Interviewer: The target is the transcription factor MYC/MYB N-terminal domain-containing protein from Polarella glacialis.

Target sequence, whose residues take no prefix: MAQADVEQACKESGACYAVYWGFDEAAKVLKPMAHFNPAERIAAVKAKTGKDDLFTTESYKFTMKPGEGSVGRTYASGEPSFFQDVDALPQDSFLRKDIAKQFGIVSIAMKPFGKGVLEVGSAVKWDVCDWASSQC

Starting antibody Fv, with heavy (H:) and light (L:) chains each numbered sequentially: VH: EVKLVESGGGLVQPGGSLKLSCATSGFTFRNSYLYWVRQNSEKRLEWVAFIRSSSSNKFYADIVKGRFTISRDNAKNTLYLQMSRLKSEDTAMYYCTRWNGHLGFNYDHYYYRRDWGQGTLVTVSA VL: DIQMTQTTSSLSASLGDRVTISCRASQDVYNIVNWYQQKPDGTVKLLIFYAYYLQSGVPSRFSGSGSGTDYSLTISNLEQEDIATYFCQQKTAGSSTFGGGTKLEIL

Predicted structure:
């Protein structure tokens, strides 16, 4: 089950969230199919915004074709990705740039996982991310 | 300084076997994805095999499947290519290279090495 | 395996010219296309990755384009140091193939 995998990825990486992007065979796109936020992240975002919205829940509004965006490229290449500062990425390279800024996400790492892509991210800048290259 | 040094090439008869080694230093080997690529006398480049940081995730070009095995020893920082049932078409300079270097964080791109090593020559001749 | 075809094996041009080298994939490769330069001494250097993005340290006169099955490398304002053989490569999950190469010579 992908839910246990997102929880484990978040714990192992020290991330503030994890998302599993599964490949929908019928639609030929990657879309979120599981996510996890530590309770502390949920509480902090709720306290600051007054809303239940999170970077993870807003990510469900996105799909990525193979090769499209950072998720689609990680999927199509079969190789991990690490973005130390997503605000530095071009919009056409990182389609979720606006919500990443809204929710204060700074660093993101991704790796191929199952028939999709497992993503973790942080509100604190990561200098390196060994998680992305491990366990593949 | 990053170093990748291939060895183990030589002259072998068709049907024979060789094991290539790639000794590495200057980077965190256990976290790196690694490749074997070859270039024949006609200057054609062919990737041969790919291994992720986990030794269980191995990928092969169709033309070598079933005959070649890629492996790694993370304790020795060494990549291997076991070649069996060699054919004349396998004659080439064999290079190892790595993936996952950091080249910048301003763009969403993979971290390729810019250069390959000197390679090790495998000649399959009767 | 996905075939990558460079139908032009050799190309001659003059200094200052704009040249375009083509590469065709046998199926969609999702823009996961790299371009490499191999100098006469055998040294291989990555120029372009993901069809469009210039590798660090590569002059801006190099550019990439294409989508689906058709990809191109363009060299503007050709210089003497651009004498080389140029290879395309597709790299999808668990698979990689190179084109046959296009040798560029300067008249």

All structures and binding effects here are computed predictions, not measurements.

What does H:Y33->N do?

Designer: H:Y33, in CDR-H1, rests against the target's E79 and P80. With asparagine, the design ranks lower. No reliable pose emerges, but a small amide probably cannot replace a broad ring lying against proline.

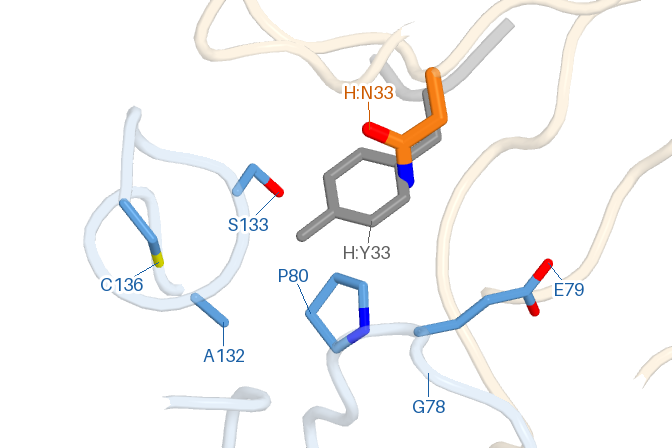
H:Y33->N near target E79 and P80, with the old side chain gray, the new one orange and target residues blue. These views use one predicted model apiece and draw its polar contacts as dashes; a bond that most other predictions lack is treated as absent in the text.

Interviewer: What about H:S53->F, H:S54->D and H:N106->Y together?

Designer: Both CDR-H2 serines graze C136, H:S53 also brushes S133, and H:N106 in CDR-H3 just reaches A88. Computed binding goes down sharply. The variant cannot be placed with confidence, so whether the added bulk or the charge is responsible stays open.

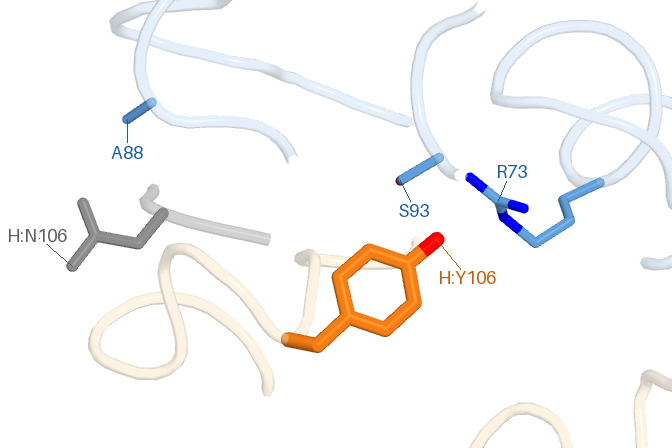
H:N106->Y laid onto the template's pose, with target R73, A88 and S93.

Interviewer: How do H:W99->R, H:D108->Y and L:Y30->E fare?

Designer: In CDR-H3, H:W99 lies against E79 and hydrogen-bonds to it, while H:D108 has no stable contact. L:Y30 in CDR-L1 covers P66 and A76. This trial comes out far behind in the prediction. Its pose is uncertain, but replacing two aromatic contacts with charged groups plausibly costs more than an arginine near E79 could repay.

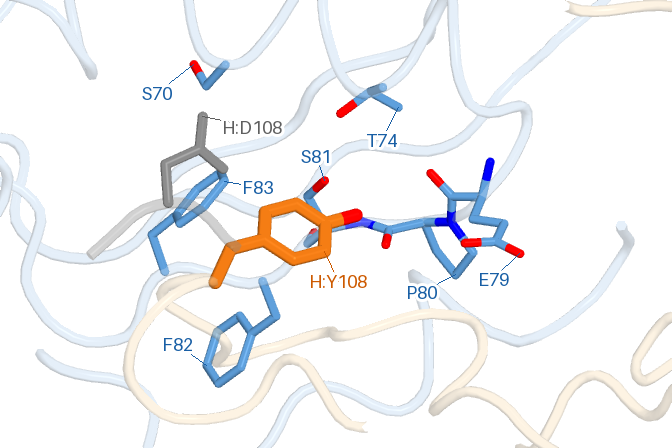
H:D108->Y laid onto the template's pose, with target S70, T74 and E79 through F83.

Interviewer: And H:Y33->H, a different ring against E79 and P80?

Designer: It is a poorer predicted binder than the template, with no dependable pose. Since histidine and asparagine both fall short, this spot seems to prefer tyrosine's larger, more hydrophobic face.

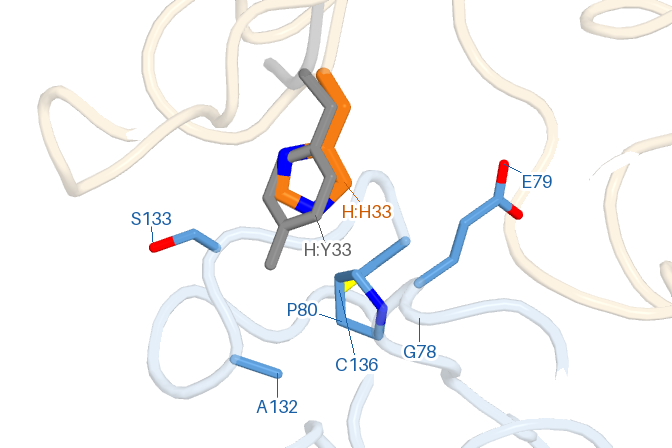
H:Y33->H beside target G78, E79 and P80.

Interviewer: What happens with H:R52->I, H:N57->T and L:T92->L?

Designer: In CDR-H2, H:R52 hydrogen-bonds to the G78 backbone and H:N57 skims C136. L:T92 in CDR-L3 lightly meets A76 and S77. The design ranks far lower. Its placement is unresolved. Isoleucine cannot supply arginine's side-chain hydrogen bond, which may matter, though the changes are not separated.

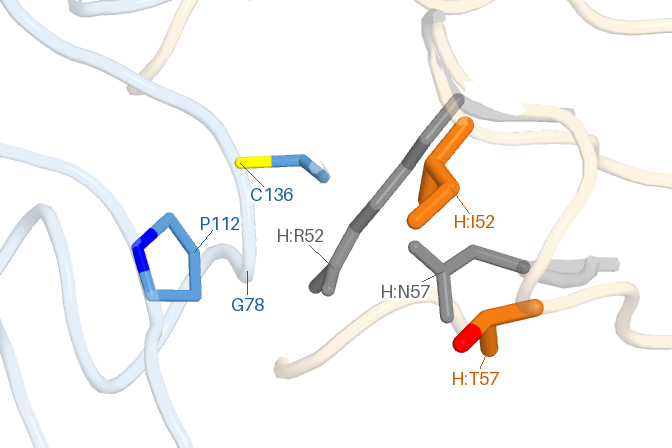
H:R52->I and H:N57->T laid onto the template's pose, with target G78, P112 and C136.

Interviewer: What does H:G104->Q do in CDR-H3?

Designer: The glycine has no lasting target contact. The change is predicted to boost binding, and it enters the template. Glutamine finds no steady partner either, but H:S53 and H:N57 gain hydrogen bonds to the C136 backbone and H:H102 settles against P80, while L:I32 loses A76. Replacing a flexible glycine may help indirectly by restricting the loop's shape.

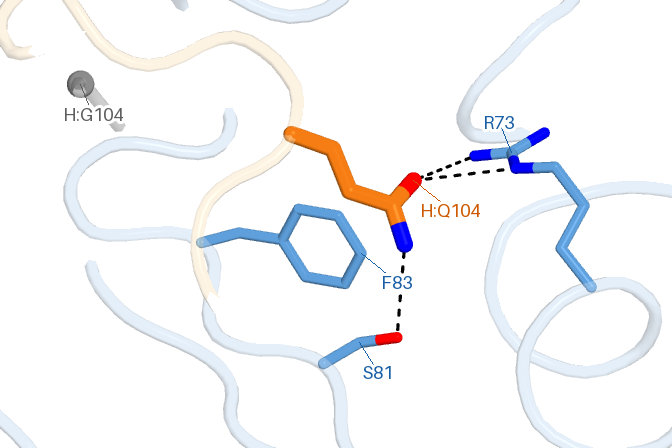
H:G104->Q near target R73, S81 and F83, with the old binder laid onto the new pose.

Interviewer: How about H:H102->N, L:Y52->K and L:G94->K?

Designer: H:H102 touches P80 and shares a backbone hydrogen bond with F82. L:Y52 in CDR-L2 has no regular partner, and L:G94 in CDR-L3 grazes S77. Computed binding goes up, so all three join the template. H:N102 now leans on F82, L:K52 forms a salt bridge with D92, and L:K94 holds no contact. H:Y33 and H:S53 lose contacts with C136, as does H:N106 with Q84. The new charge pair is a plausible contributor, but it is not tested alone.

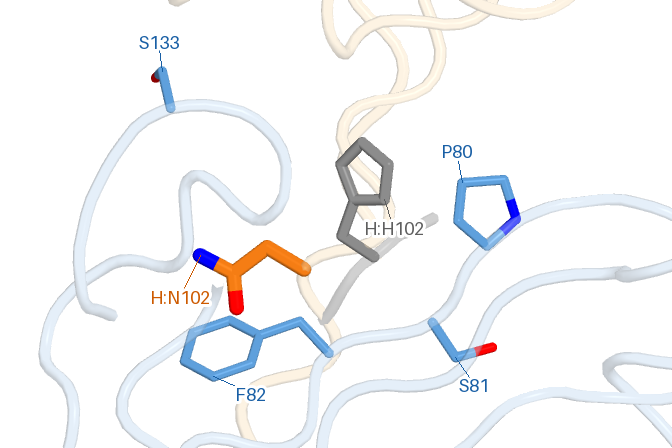
H:H102->N with target P80, S81, F82 and S133.

Interviewer: What comes of H:Y110->W, L:I32->A and L:Y50->D?

Designer: H:Y110 in CDR-H3 makes no stable contact. L:I32 in CDR-L1 fits against R73, A76 and S77, and L:Y50 in CDR-L2 lies along R73. The result is a much poorer predicted binder. L:D50 keeps that contact and adds a salt bridge, but L:A32 only brushes S77, H:W110 finds no partner, and H:N31 loses a hydrogen bond to D130. The charge pair probably cannot make up for thinner hydrophobic cover on this target helix.

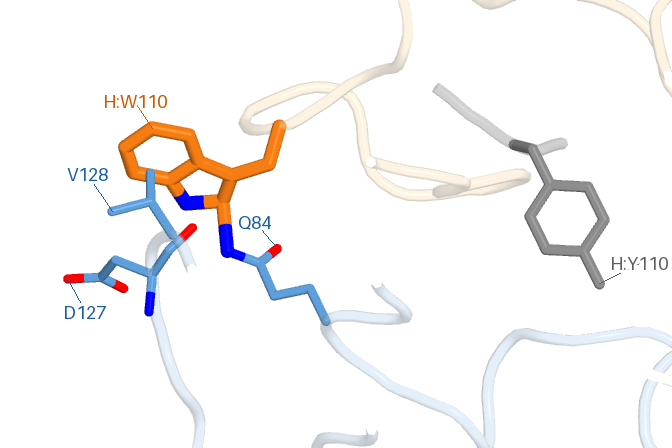
H:Y110->W near target Q84, D127 and V128, with the old binder laid onto the new pose.

Interviewer: And the charge reversal H:R114->D?

Designer: This CDR-H3 arginine only just reaches E79. The change is predicted to diminish binding. Aspartate makes no steady contact, although H:N31 gains packing against D130. A negative charge is probably less welcome than a positive one near E79, since charges interact even without close contact.

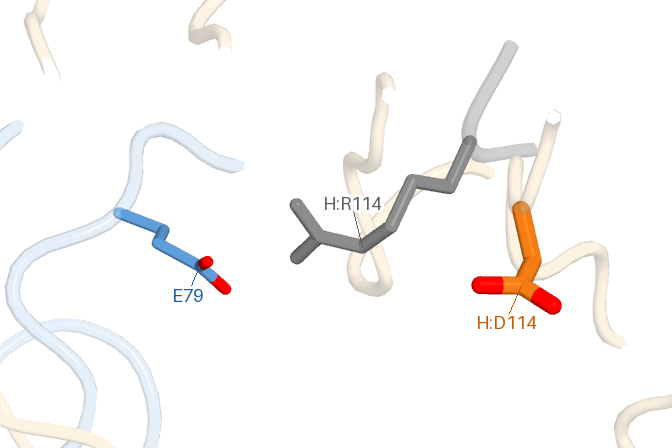
H:R114->D with target E79.

Interviewer: Where do H:Y110->I, H:R114->G and L:Y53->H lead?

Designer: H:Y110 has no settled contact, H:R114 grazes E79, and L:Y53 in CDR-L2 hydrogen-bonds to D92. The trial ranks far lower. None of the replacements engages the target. Histidine may be too short to reach D92, and glycine removes a positive charge near E79, so either could contribute.

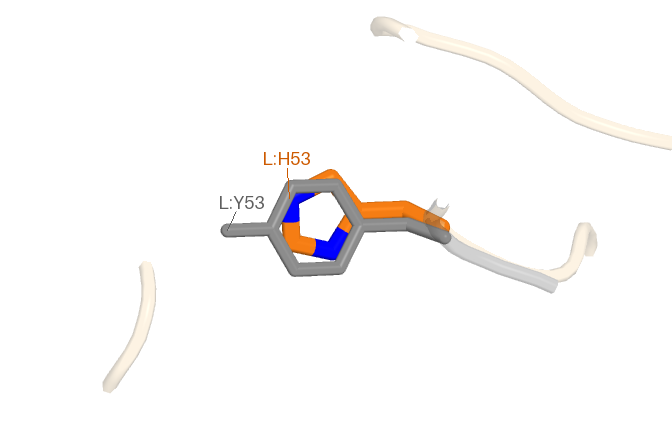
L:Y53->H with the old binder laid onto the new pose and no target residue close enough to draw.

Interviewer: What about H:S54->G alone?

Designer: In this template the serine has no consistent contact. The variant probably comes out behind in the prediction. Glycine has none either, so the contacts offer no explanation.

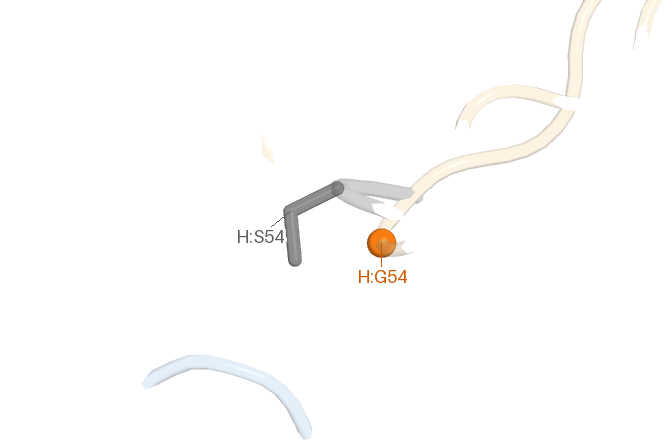
H:S54->G, with no target residue close enough to draw.

Interviewer: How do H:F105->L, H:Y107->N and H:Y110->F do, all in CDR-H3?

Designer: H:F105 sits against L89 and P90, while neither tyrosine holds the target steadily in this template. The design ranks far higher and becomes the template. H:L105 gives up its contacts, and H:F110 now nestles among F83, L89, P90 and S93. H:N107 hydrogen-bonds to Q84 through backbone and side chain, and packs against Q84 and K125. Nearby, H:L103 meets S81, and H:Q104 touches F83 and bonds to the Q84 backbone. The loop seems to reseat itself, putting a nonpolar ring on a hydrophobic patch and amides beside polar groups. No single change can take the credit.

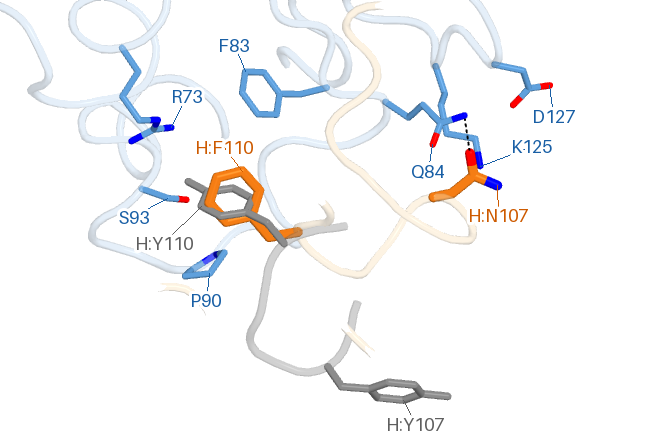
H:Y107->N and H:Y110->F near target F83, Q84, P90 and K125, with the old binder laid onto the new pose.

Interviewer: What follows from H:N57->S, H:N102->S and L:Y50->Q?

Designer: H:N57 now lacks a stable partner, H:N102 rests on F82, and L:Y50 on R73. Computed binding goes down steeply. H:S57 stays unengaged, H:S102 merely skims P80 and F82, and L:Q50 still meets R73, adding a hydrogen bond. The bonds from H:W99 to the P80 backbone and H:G101 to the F82 backbone disappear, as does H:T28's contact with D130. The smaller serine may loosen the loop along the target's strand, though losing the light-chain ring could also matter.

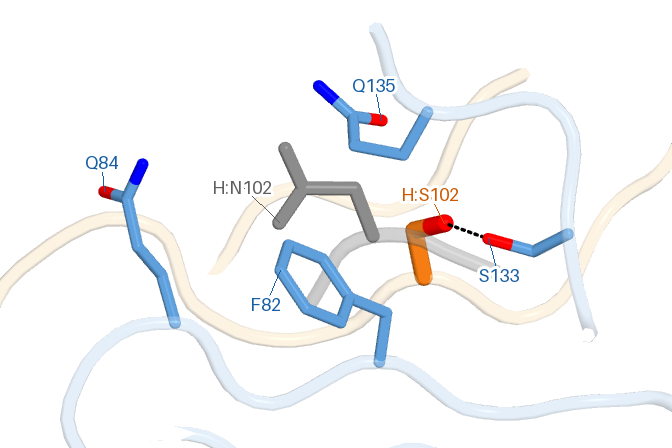
H:N102->S with target F82, Q84, S133 and Q135.

Interviewer: What is the effect of L:Y53->G?

Designer: The tyrosine spans P90, D92 and S93, and hydrogen-bonds to D92. This change alone is predicted to diminish binding greatly. Glycine keeps none of those contacts, and the pose moves: H:L103 leaves S81, and H:Q104 loses F83 and its bond to Q84. The tyrosine appears to be an anchor that also keeps CDR-H3 positioned, which fits the earlier trial containing histidine here.

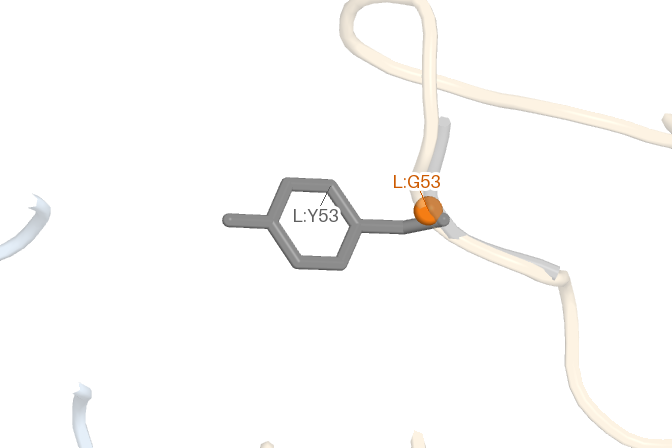
L:Y53->G with the old binder laid onto the new pose and no target residue within drawing range.

Interviewer: And H:Y33->G with H:S53->F and H:S54->D?

Designer: H:Y33 still covers E79 and P80, and neither serine has a firm contact. The combination comes out far behind in the prediction. H:F53 lies along S134, Q135 and C136, with a backbone bond to C136. H:R30 gains a salt bridge to D130, and CDR-H3 adds contacts with F82. But H:G33 and H:D54 hold nothing, H:Y35 and H:W99 lose their respective bonds to E79 and P80, and H:T28 leaves D130. Gains at the target's tail apparently cannot offset a weakened center.

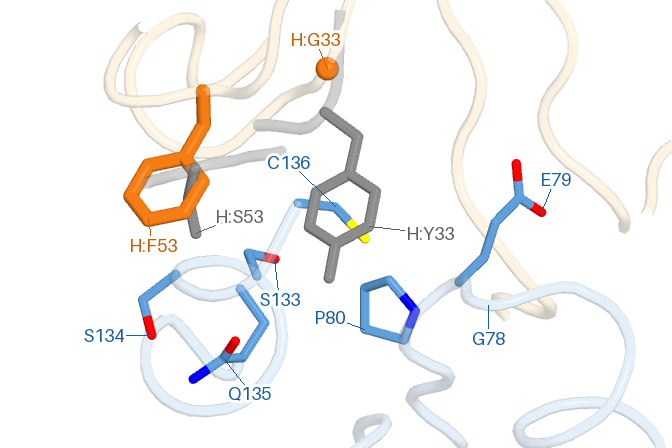
H:S53->F and H:Y33->G with target G78 through P80 and S133 through C136.

Interviewer: How does L:Y30->L compare, where tyrosine touches P66 and A76?

Designer: It ranks lower. Leucine touches the same residues, while H:S53 gains contacts with S134 and Q135, and L:K91 with S77, so the contacts do not explain the drop. A flat ring may simply fit that surface better.

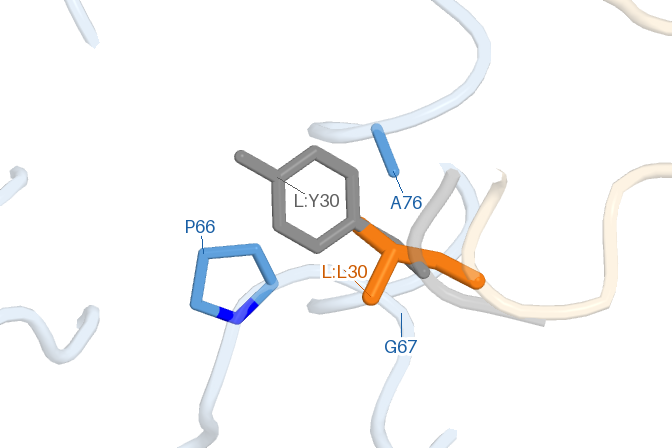
L:Y30->L with target P66, G67 and A76.

Interviewer: What about H:N31->R, H:G101->P and H:N102->E?

Designer: H:N31 in CDR-H1 touches D130, H:G101 pairs its backbone with that of F82, and H:N102 leans on F82. The variant is a poorer predicted binder. H:R31 keeps D130 and adds packing and a backbone hydrogen bond with S133. H:P101 meets P80 and S81 without the F82 bond, and H:E102 only grazes F82 and F83. H:L103 loses S81, and H:Q104 loses F83 and Q84. Proline is rigid and lacks a backbone NH, so it may disturb the pairing, though it is not tested separately.

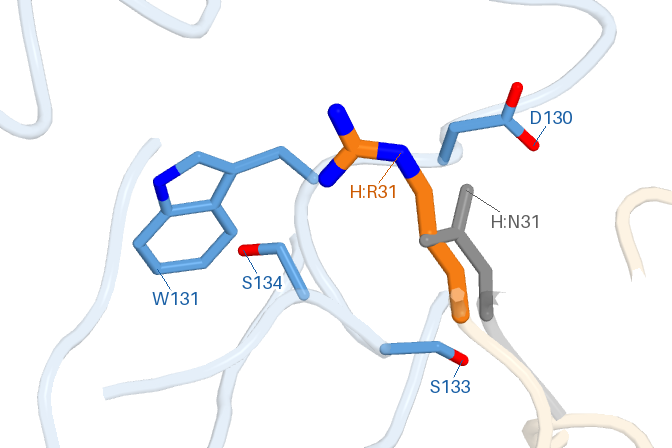
H:N31->R with target D130, W131, S133 and S134.

Interviewer: Which design ranks highest overall?

Designer: The template carrying H:H102->N, H:G104->Q, H:F105->L, H:Y107->N, H:Y110->F, L:Y52->K and L:G94->K. It is a far better predicted binder than the start, and its interface is modelled with confidence.

Its sequence is: VH: EVKLVESGGGLVQPGGSLKLSCATSGFTFRNSYLYWVRQNSEKRLEWVAFIRSSSSNKFYADIVKGRFTISRDNAKNTLYLQMSRLKSEDTAMYYCTRWNGNLQLNNDHFYYRRDWGQGTLVTVSA VL: DIQMTQTTSSLSASLGDRVTISCRASQDVYNIVNWYQQKPDGTVKLLIFYAKYLQSGVPSRFSGSGSGTDYSLTISNLEQEDIATYFCQQKTAKSSTFGGGTKLEIL

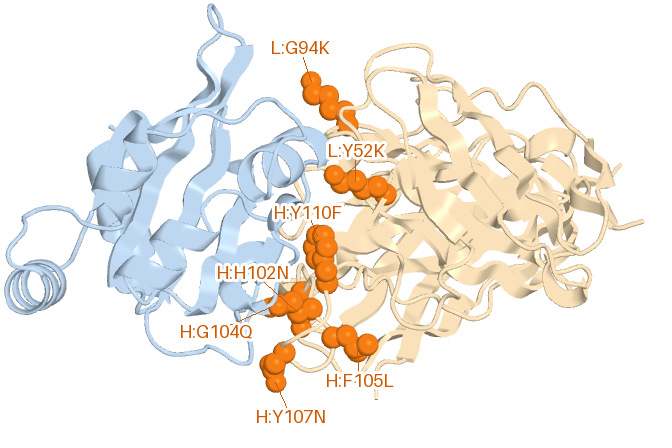
The whole final complex, with the target pale blue, the binder pale orange and side chains that differ from the start as orange spheres.

Interviewer: So what does this target want from a binder?

Designer: Around E79 and P80, the predictions favor aromatic rings at H:Y33 and H:W99, a hydrogen-bond donor at H:Y35 and a positive charge at H:R114. Along S81 to D85, they favor a close-fitting CDR-H3, with H:G101 and H:L103 bonding to the F82 backbone and amides at H:N102, H:Q104 and H:N107.

The patch around P90 suits the nonpolar ring of H:F110 and the tyrosine L:Y53, which shares D92 with the positive L:K52. The helix from R73 to S77 suits broad hydrophobic cover from L:Y30, L:I32 and L:Y50. Single changes support H:Y33, H:Q104, H:R114, L:Y30 and L:Y53 most directly; the rest is inferred from combined changes and modelled contacts.

The predictions argue against shrinking the anchoring tyrosines, placing an acid near E79, disturbing the backbone pairing at F82, or trading central packing for a new salt bridge or contacts at the rim.